# Shaping an antibody interface against a GIY-YIG domain protein

The target was a GIY-YIG domain-containing protein from the Bacteroidota/Chlorobiota group, possibly a single domain of it: MKTKKDLKEEYKQMKFKMGIFQIRNTINGKVYIEGSINLNAIWNRHRMQLNFGVHPNLNLQNEWQEFGEENFRYEILAEIEHKENETADYNKEIKLLESMYIEELEPFEEKGYNKKIKK

The starting binder was an antibody Fv: VH: QVQLQQSGPRLVRPSQTLSLTCAISGDSSKNGLPILSWIRQSPSRGLEWLGRTPPVPPGRNDYAVSVKSRITVNPDTSRNQFTLQLNSVTPEDTALYYCARSEPVVRSGKIITFYYWGQGTLVTVSS VL: QSALTQPASVSGSPGQSITISCTGTSSDVGELDSVNWYQQHPDKAPKVLLYEVSERPSGVSSRFSGSKSGNTASLTISGLQAEDQADYHCSSKARPRTWVFGGGTKLTVL

Structure prediction before any mutation:
């Protein structure tokens, strides 16, 4: 029988899926692209915010309410695998990969929900 | 690892449509944008990039200006293939045609452009 | 006219270093930030040597190195070997969202 301490330790050792995902409006083809060290947790957060009407991306929020959740798809674009005995900075790798997908897909304005970042 | 195998006719008559297929095998990676291109080579023009598929929907195809009005590249992810269609060919379309695949480098966020190449298909356009 | 210019040929002796240039002739290729280099032996498909100016894929010898200055990218082959005799192509992204190749350079090893 597992104790509460055993369950907490087991949870700490879990390796979460990480990588790049998109939320796609299947009606107009617009996409929102983001990377995360925990793809499941980030999707749950987005879905909760969109369903409660409190998502910070106003255009995505408006279209979620207009078209309905059933017309949006959550799709993993790339996964970054955990490497054994490696102390990689996964946040840096995810950010670099996210930037590559944003550059290639251009999910701005009429094509998507991402905001352009000026440098 | 990843291998690209081409198929299609070697002789096409003027005004017809050139159609080639590229089959992809050996891919076990989940970490990539399968950016798929067609490139041709001739003695007079050297290597010419013709077009590419988008990395994923809803991305757009990109086409070379010189063939944009005549070219279509179509992915078939269910068969791990993609095709080239070039309409209204002339003898100037005679070339060695390659398919190629670009690969992201996950750790750096860079792309190895045209990393894998098919074996090439020599297509002659002649009466 | 190609937006990328390469010398038609270069030659060198075994053990020497040689450099092949790739010069942008149009604003469409900018400052060549995305230059790639390919080696092509007779009757074979091209093989990538370098990407993003100077990066080497796994398995490519460190004898191949790349650099750029202004609108010119360079491929340097050190310790020239007989098997280096081949055609060498540069390529770059060009505006708007197209890709172009140089005319190619035939390397002869004497």
């Amino acid at each position: 029988m597992k104790t509460k301490k055993d369950l907490k330790e087991e949870y700490k050792q879990m390796k979460f899926k990480m990588g790049i995902f998109q939320i796609r409006n299947t009606i107009n083809g617009k996409v929102y692209i983001e990377g995360s060290i925990n793809l499941n947790a980030i999707w749950n957060r987005h879905r909760m915010q969109l369903n409660f009407g409190v998502h910070p991306n106003l255009n995505l929020q408006n279209e979620w309410q207009e078209f309905g959740e059933e017309n949006f798809r959550y799709e993993i674009l790339a996964e970054i695998e955990h490497k054994e005995n490696e102390t990689a900075d996964y946040n840096k790798e995810i950010k670099l990969l996210e930037s590559m997908y944003i550059e290639e897909l251009e999910p701005f304005e009429e094509k998507g929900y991402n905001k352009k970042i000026k440098k | 690892q990843v291998q690209l195998q081409q198929s299609g006719p070697r002789l096409v008559r003027p005004s017809q449509t050139l159609s080639l297929t590229c089959a992809i095998s050996g891919d076990s990676s989940k970490n990539g944008l399968p950016i798929l291109s067609w490139i041709r080579q001739s003695p007079s023009r050297g290597l010419e990039w013709l077009g590419r598929t988008p990395p994923v929907p809803p991305g757009r195809n990109d086409y070379a200006v010189s063939v944009k009005s005549r070219i279509t590249v179509n992915p078939d992810t269910s068969r791990n293939q993609f095709t080239l269609q070039l309409n209204s060919v002339t003898p100037e379309d005679t070339a060695l045609y390659y398919c190629a695949r670009s690969e992201p480098v996950v750790r750096s966020g860079k792309i190895i452009t045209f990393y894998y190449w098919g074996q090439g298909t020599l297509v002659t356009v002649s009466s | 006219q190609s937006a990328l210019t390469q010398p038609a040929s270069v030659s060198g002796s075994p053990g020497q270093s040689i450099t092949i240039s790739c010069t942008g002739t149009s604003s469409d290729v900018g400052e060549l930030d995305s230059v790639n280099w390919y080696q092509q032996h007779p009757d074979k498909a091209p093989k990538v040597l370098l990407y993003e100016v100077s990066e080497r894929p796994s398995g490519v010898s460190s004898r191949f190195s790349g650099s750029k200055s202004g609108n010119t990218a360079s491929l340097t082959i050190s310790g020239l070997q007989a098997e280096d005799q081949a055609d060498y192509h540069c390529s770059s992204k060009a505006r708007p969202r197209t890709w172009v190749f140089g005319g190619g350079t035939k390397l002869t090893v004497l």

The site combined strands bearing target Q22, R24, V31 and L77 to I80 with a helical stretch from Y90 to L105. That stretch mixed hydrophobic side chains with glutamates, and target E106 lay just beyond it.

HC and LC mark the binder's heavy and light chains, each numbered sequentially rather than by an antibody scheme. At the start, HC R52, HC R107 and LC R97 formed salt bridges with target E104, E93 and E106, respectively. Each design was built from, and compared with, the best one so far, called the reference. All structures and binding effects were computed rather than measured, and may be mistaken.

## CDR-H1 beside the strands

G to A at HC position 32, when placed in the starting reference, left predicted binding about where it was. The glycine had only grazed target L77 and Y101. Alanine rested against target L77 and formed a hydrogen bond with it, backbone to backbone, while HC N31 lost its bond to the backbone of target E79. Gain and loss may have cancelled, and the mutation was not kept.

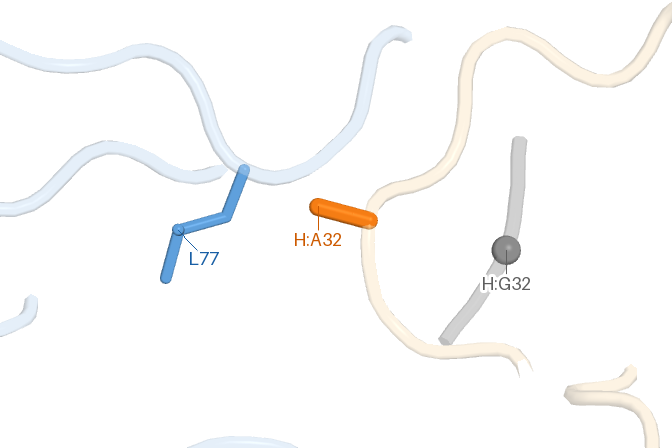
G to A at HC position 32 beside target L77, with the old residue in gray, the new one in orange and the target in blue. Throughout, dashed lines are the polar contacts of just the one model drawn; only those that persist from model to model count as bonds in the text.

For N to H at HC position 31, the computed verdict was neutral. Histidine gave up the hydrogen bond to the backbone of target E79 and lay loosely near target L77, A78, E79 and Y101. Elsewhere, HC R107 gained a bond to the backbone of target E81, and HC P58 left target V31. The asparagine's bond therefore seemed replaceable, but the reference stayed unchanged.

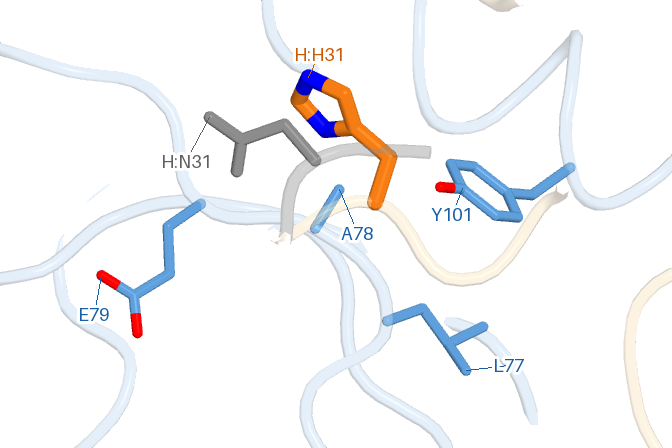
N to H at HC position 31, with target L77, A78, E79 and Y101.

## CDR-H3 over the helix

Against this target, G to S at HC position 109 made for a worse predicted binder. Glycine had sat lightly against target L96, L97 and M100. The serine design could not be placed reliably, so there were no new contacts to read. The loop may have needed glycine's backbone freedom, or a hydroxyl may have suited this greasy surface poorly. Glycine stayed.

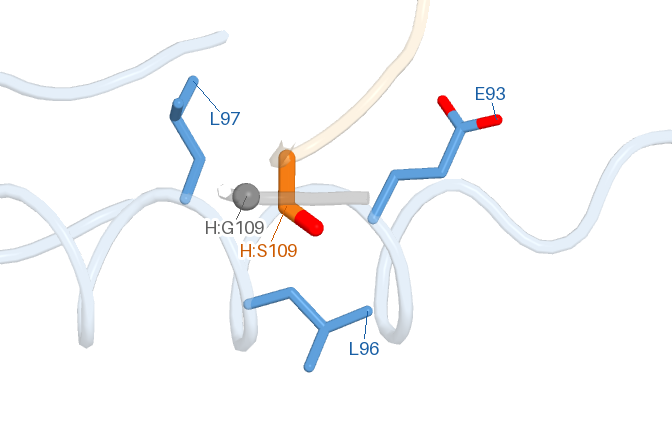
G to S at HC position 109, with target E93, L96 and L97.

## CDR-H1, CDR-H2 and the light chain edge

There was reason to expect that L to I at HC position 33, together with V to I at HC position 56, made binding stronger. The binder shifted on the target. Whereas HC L33 had leaned on target M100 and Y101, HC I33 met target E75 and made a backbone hydrogen bond with target L77. HC position 56 moved from target L105 to target Q22, R24 and V31.

HC R52 also added contact with target E104, including a bond to its backbone, and HC P55 reached target L77. HC R60 escaped the like charge of target K111, although HC N31 and HC P58 lost their contacts with target E79 and V31. The isoleucines plausibly seated the loops better against the strands, but neither could be credited alone. Both entered the reference.

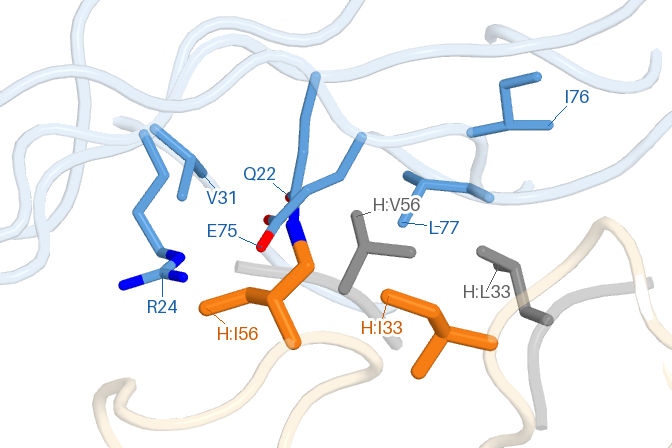
L to I at HC position 33 and V to I at HC position 56, with target Q22, R24, V31, E75, I76 and L77.

With L to Y at LC position 32, the predicted affinity moved upward. Leucine had made no consistent contact, while the longer tyrosine just reached target E106. HC I33 replaced HC P55 against target L77, and HC R60 lost a bond to the backbone of target N28. A ring with a polar tip may have suited this acidic edge, though so faint a contact explained little. This design became the reference.

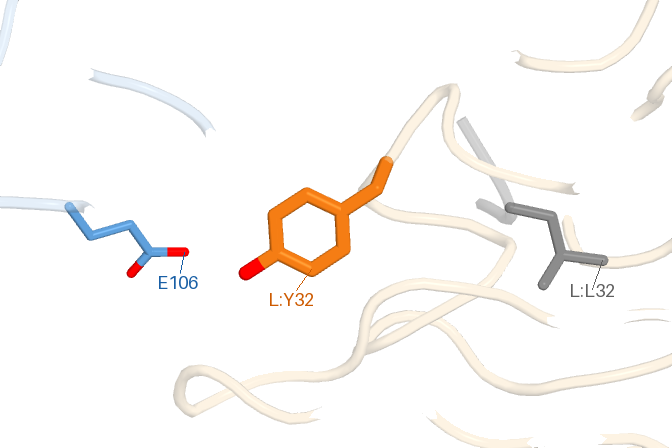
L to Y at LC position 32, with target E106.

## The helical face and its glutamates

What P to R at HC position 104 did to modelled binding was weaken it greatly. Proline had nestled against target M100 and Y101, and the arginine design had no dependable binding geometry. In this reference, a long, charged side chain may have been hard to fit where the compact ring had sat. The mutation was dropped.

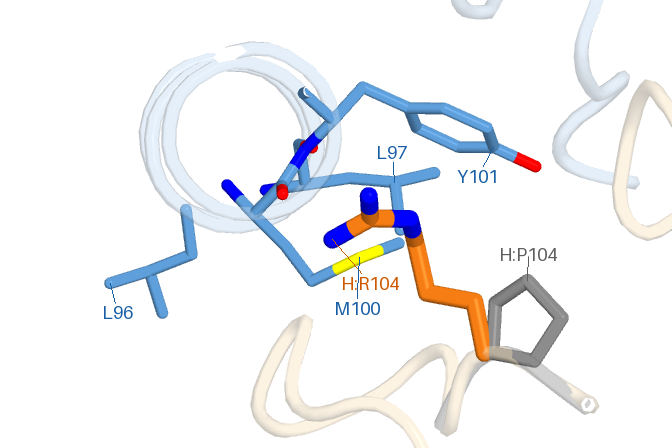
P to R at HC position 104, overlaid on the reference pose with target L96, L97, M100 and Y101.

S to D at HC position 108, introduced into the same reference, shifted predicted binding unfavorably. Both residues merely brushed target L96, but HC P104 lost its contact with target M100. The cost may have come indirectly, through a change in how the loop sat, and serine was retained.

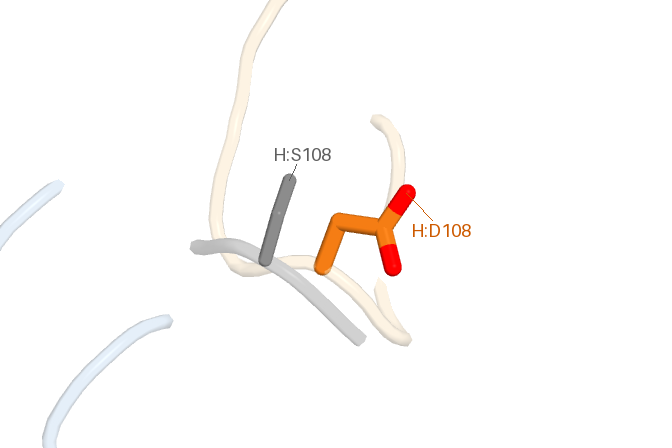
S to D at HC position 108, with no target residue near enough to be drawn.

For R to Y at HC position 107, the computed verdict was strongly unfavorable. Arginine had paired with target E93, despite lying near the positive charge of target K83. With tyrosine, the binder's placement became uncertain. A neutral ring cannot form a salt bridge, which suggested that the attraction had outweighed the nearby repulsion. Arginine stayed.

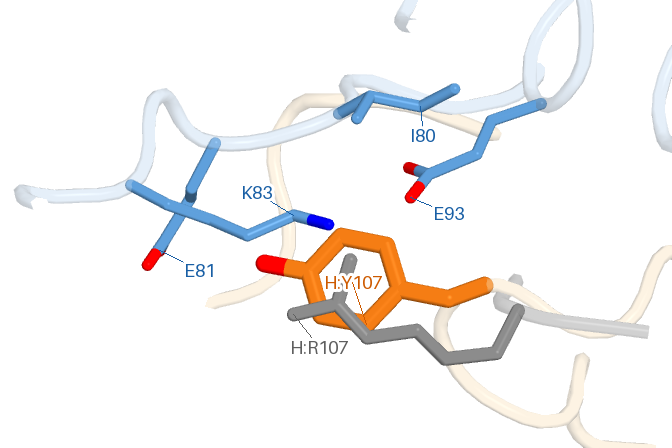
R to Y at HC position 107, overlaid on the reference pose with target I80, E81, K83 and E93.

R to N at HC position 52 made for a far worse binder in the prediction. Arginine had held target E104 through both a salt bridge and a hydrogen bond to its backbone. No trustworthy complex emerged with asparagine, which probably lacked both the charge and the reach for this role. The reference was unchanged.

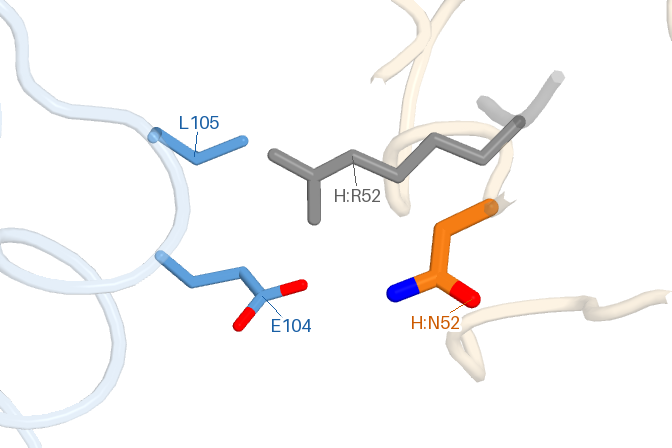
R to N at HC position 52, with target E104 and L105.

S to F at HC position 108 was expected to make binding weaker. Despite its size, phenylalanine only skimmed target L96, as serine had, while HC P55 regained target L77. These contacts did not explain the decline, although a hydrophobic ring generally earns little unless it is buried. The mutation was not carried forward.

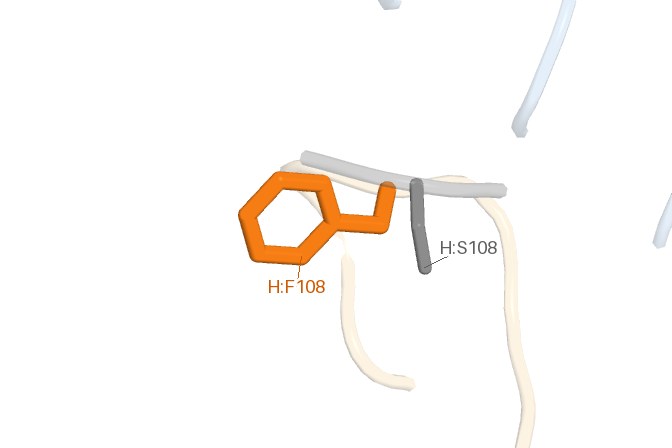
S to F at HC position 108, with no target residue within drawing distance.

## CDR-H2 between helix and strands

Under P to I at HC position 54, the computed affinity rose. Proline had scarcely reached target L105, whereas isoleucine settled against it, a natural pairing of aliphatic side chains. The binder shifted again: HC I33 exchanged its packing against target L77 for target M100 and Y101, and its backbone formed a hydrogen bond to the latter. HC R52 lost its bond to the backbone of target E104, and HC P104 eased away from target M100. A better hydrophobic fit along the helix apparently outweighed these losses, and this design became the reference.

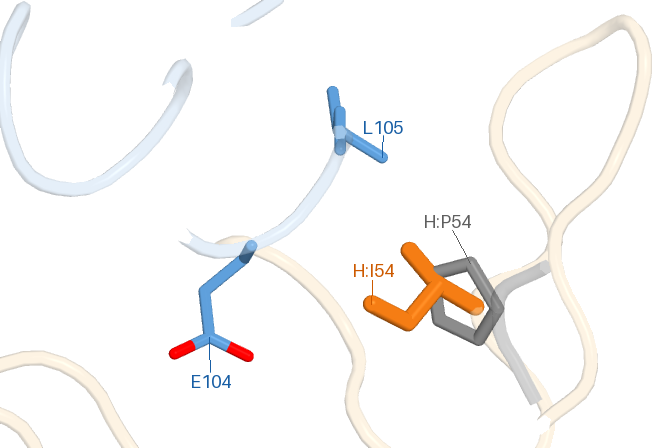
P to I at HC position 54, with target E104 and L105.

The predicted effect of P to I at HC position 57 was to weaken binding. Proline had lain against target R24, with its backbone hydrogen-bonded to target Q22. Isoleucine instead met target V31 and L105. HC P58 lost target G29, and HC I33 traded target M100 and E104 for L77. New contacts of HC R60 with target K111 and HC P104 with target M100 evidently did not compensate. This proline may have held the loop in a useful shape, and it was retained.

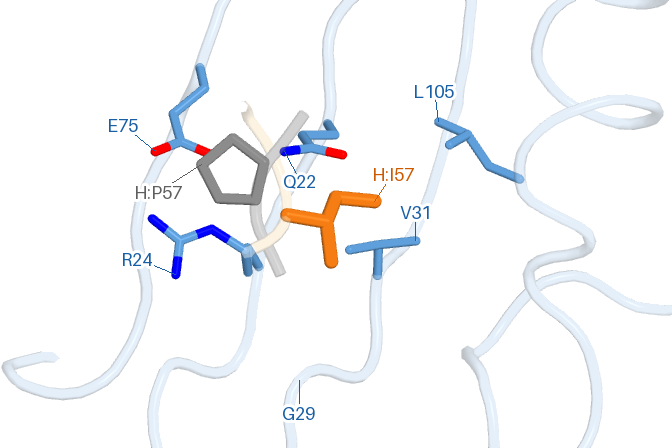
P to I at HC position 57, with target Q22, R24, G29, V31, E75 and L105.

## CDR-H3 beside target L96 to M100

P to R at HC position 104 and S to D at HC position 108, placed together in the reference now carrying HC I54, left predicted binding about level. The proline had been only lightly touching target M100, and arginine lay against both target L97 and M100. Aspartate, like serine, stayed at the fringe of target L96. HC I56 gained contact with target Y101, while hydrogen bonds from HC I33 to target Y101 and from LC R97 to target E103 disappeared. The pair alone could not show whether one mutation offset the other, and it was not kept.

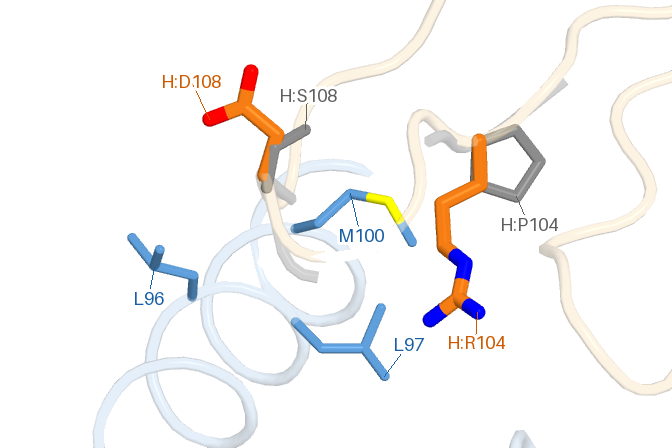
P to R at HC position 104 and S to D at HC position 108, with target L96, L97 and M100.

For S to D at HC position 108 alone, the modelled verdict was neutral. Contact with target L96 remained marginal. HC R60 touched target K111 and HC R107 approached target K83, both meetings of like charges. Aspartate's earlier penalty had accompanied the loss of close contact between HC P104 and target M100, which this reference already lacked, so perhaps there was less to lose. Serine stayed.

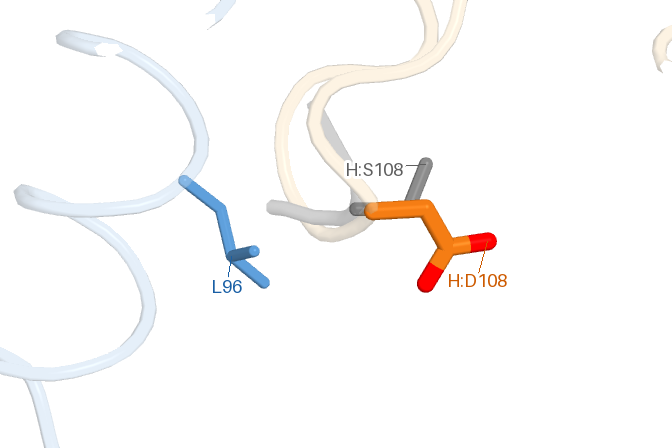
S to D at HC position 108, with target L96.

On its own, P to R at HC position 104 made for an essentially unchanged predicted binder. Arginine again replaced proline's light touch with contact along target L97 and M100, presumably through its aliphatic stem. HC I56 gained target Y101 and L105, while HC I33 lost its bond to target Y101. The shift that came with HC I54 may have made room for a previously very costly mutation, a reminder that tolerance depends on the surrounding design. It was not adopted.

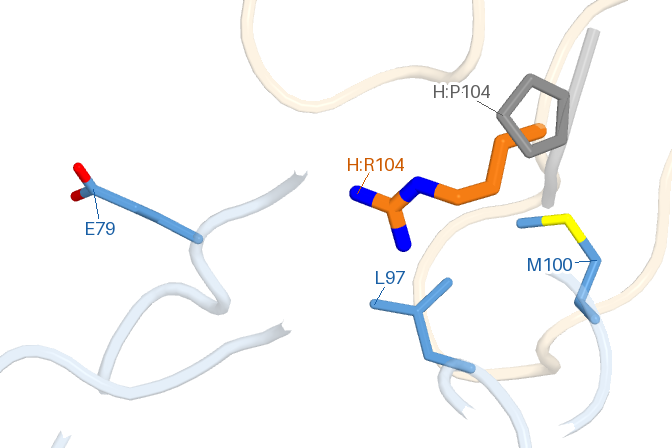
P to R at HC position 104, with target E79, L97 and M100.

## The whole interface

The best design carried L to I at HC position 33, P to I at HC position 54, V to I at HC position 56 and L to Y at LC position 32. It was predicted to bind far better than the start, with a confidently modelled interface.

Its sequence was: VH: QVQLQQSGPRLVRPSQTLSLTCAISGDSSKNGIPILSWIRQSPSRGLEWLGRTIPIPPGRNDYAVSVKSRITVNPDTSRNQFTLQLNSVTPEDTALYYCARSEPVVRSGKIITFYYWGQGTLVTVSS VL: QSALTQPASVSGSPGQSITISCTGTSSDVGEYDSVNWYQQHPDKAPKVLLYEVSERPSGVSSRFSGSKSGNTASLTISGLQAEDQADYHCSSKARPRTWVFGGGTKLTVL

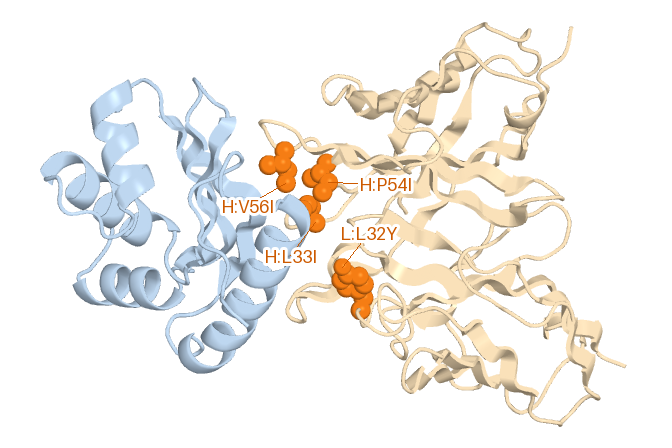
The final complex, with the target in pale blue, the binder in pale orange and the mutated side chains as orange spheres.

The predictions favored long, positive side chains facing the target's glutamates, above all HC R52 at target E104 and HC R107 at target E93. Further salt bridges, untested by mutation, joined LC K93 to target E103 and both HC R60 and LC R97 to target E106.

Alongside these charges, they favored branched hydrophobic residues: HC I54 against target L105, and the jointly introduced HC I33 and HC I56, which ended against the helix and target L77, respectively. Tyrosine was preferred over leucine at LC position 32.

The predictions argued against neutral replacements for either key arginine, serine in place of HC G109, isoleucine in place of HC P57, and phenylalanine at HC position 108. Arginine at HC position 104 and aspartate at HC position 108 were at best tolerated, and only once HC I54 was present.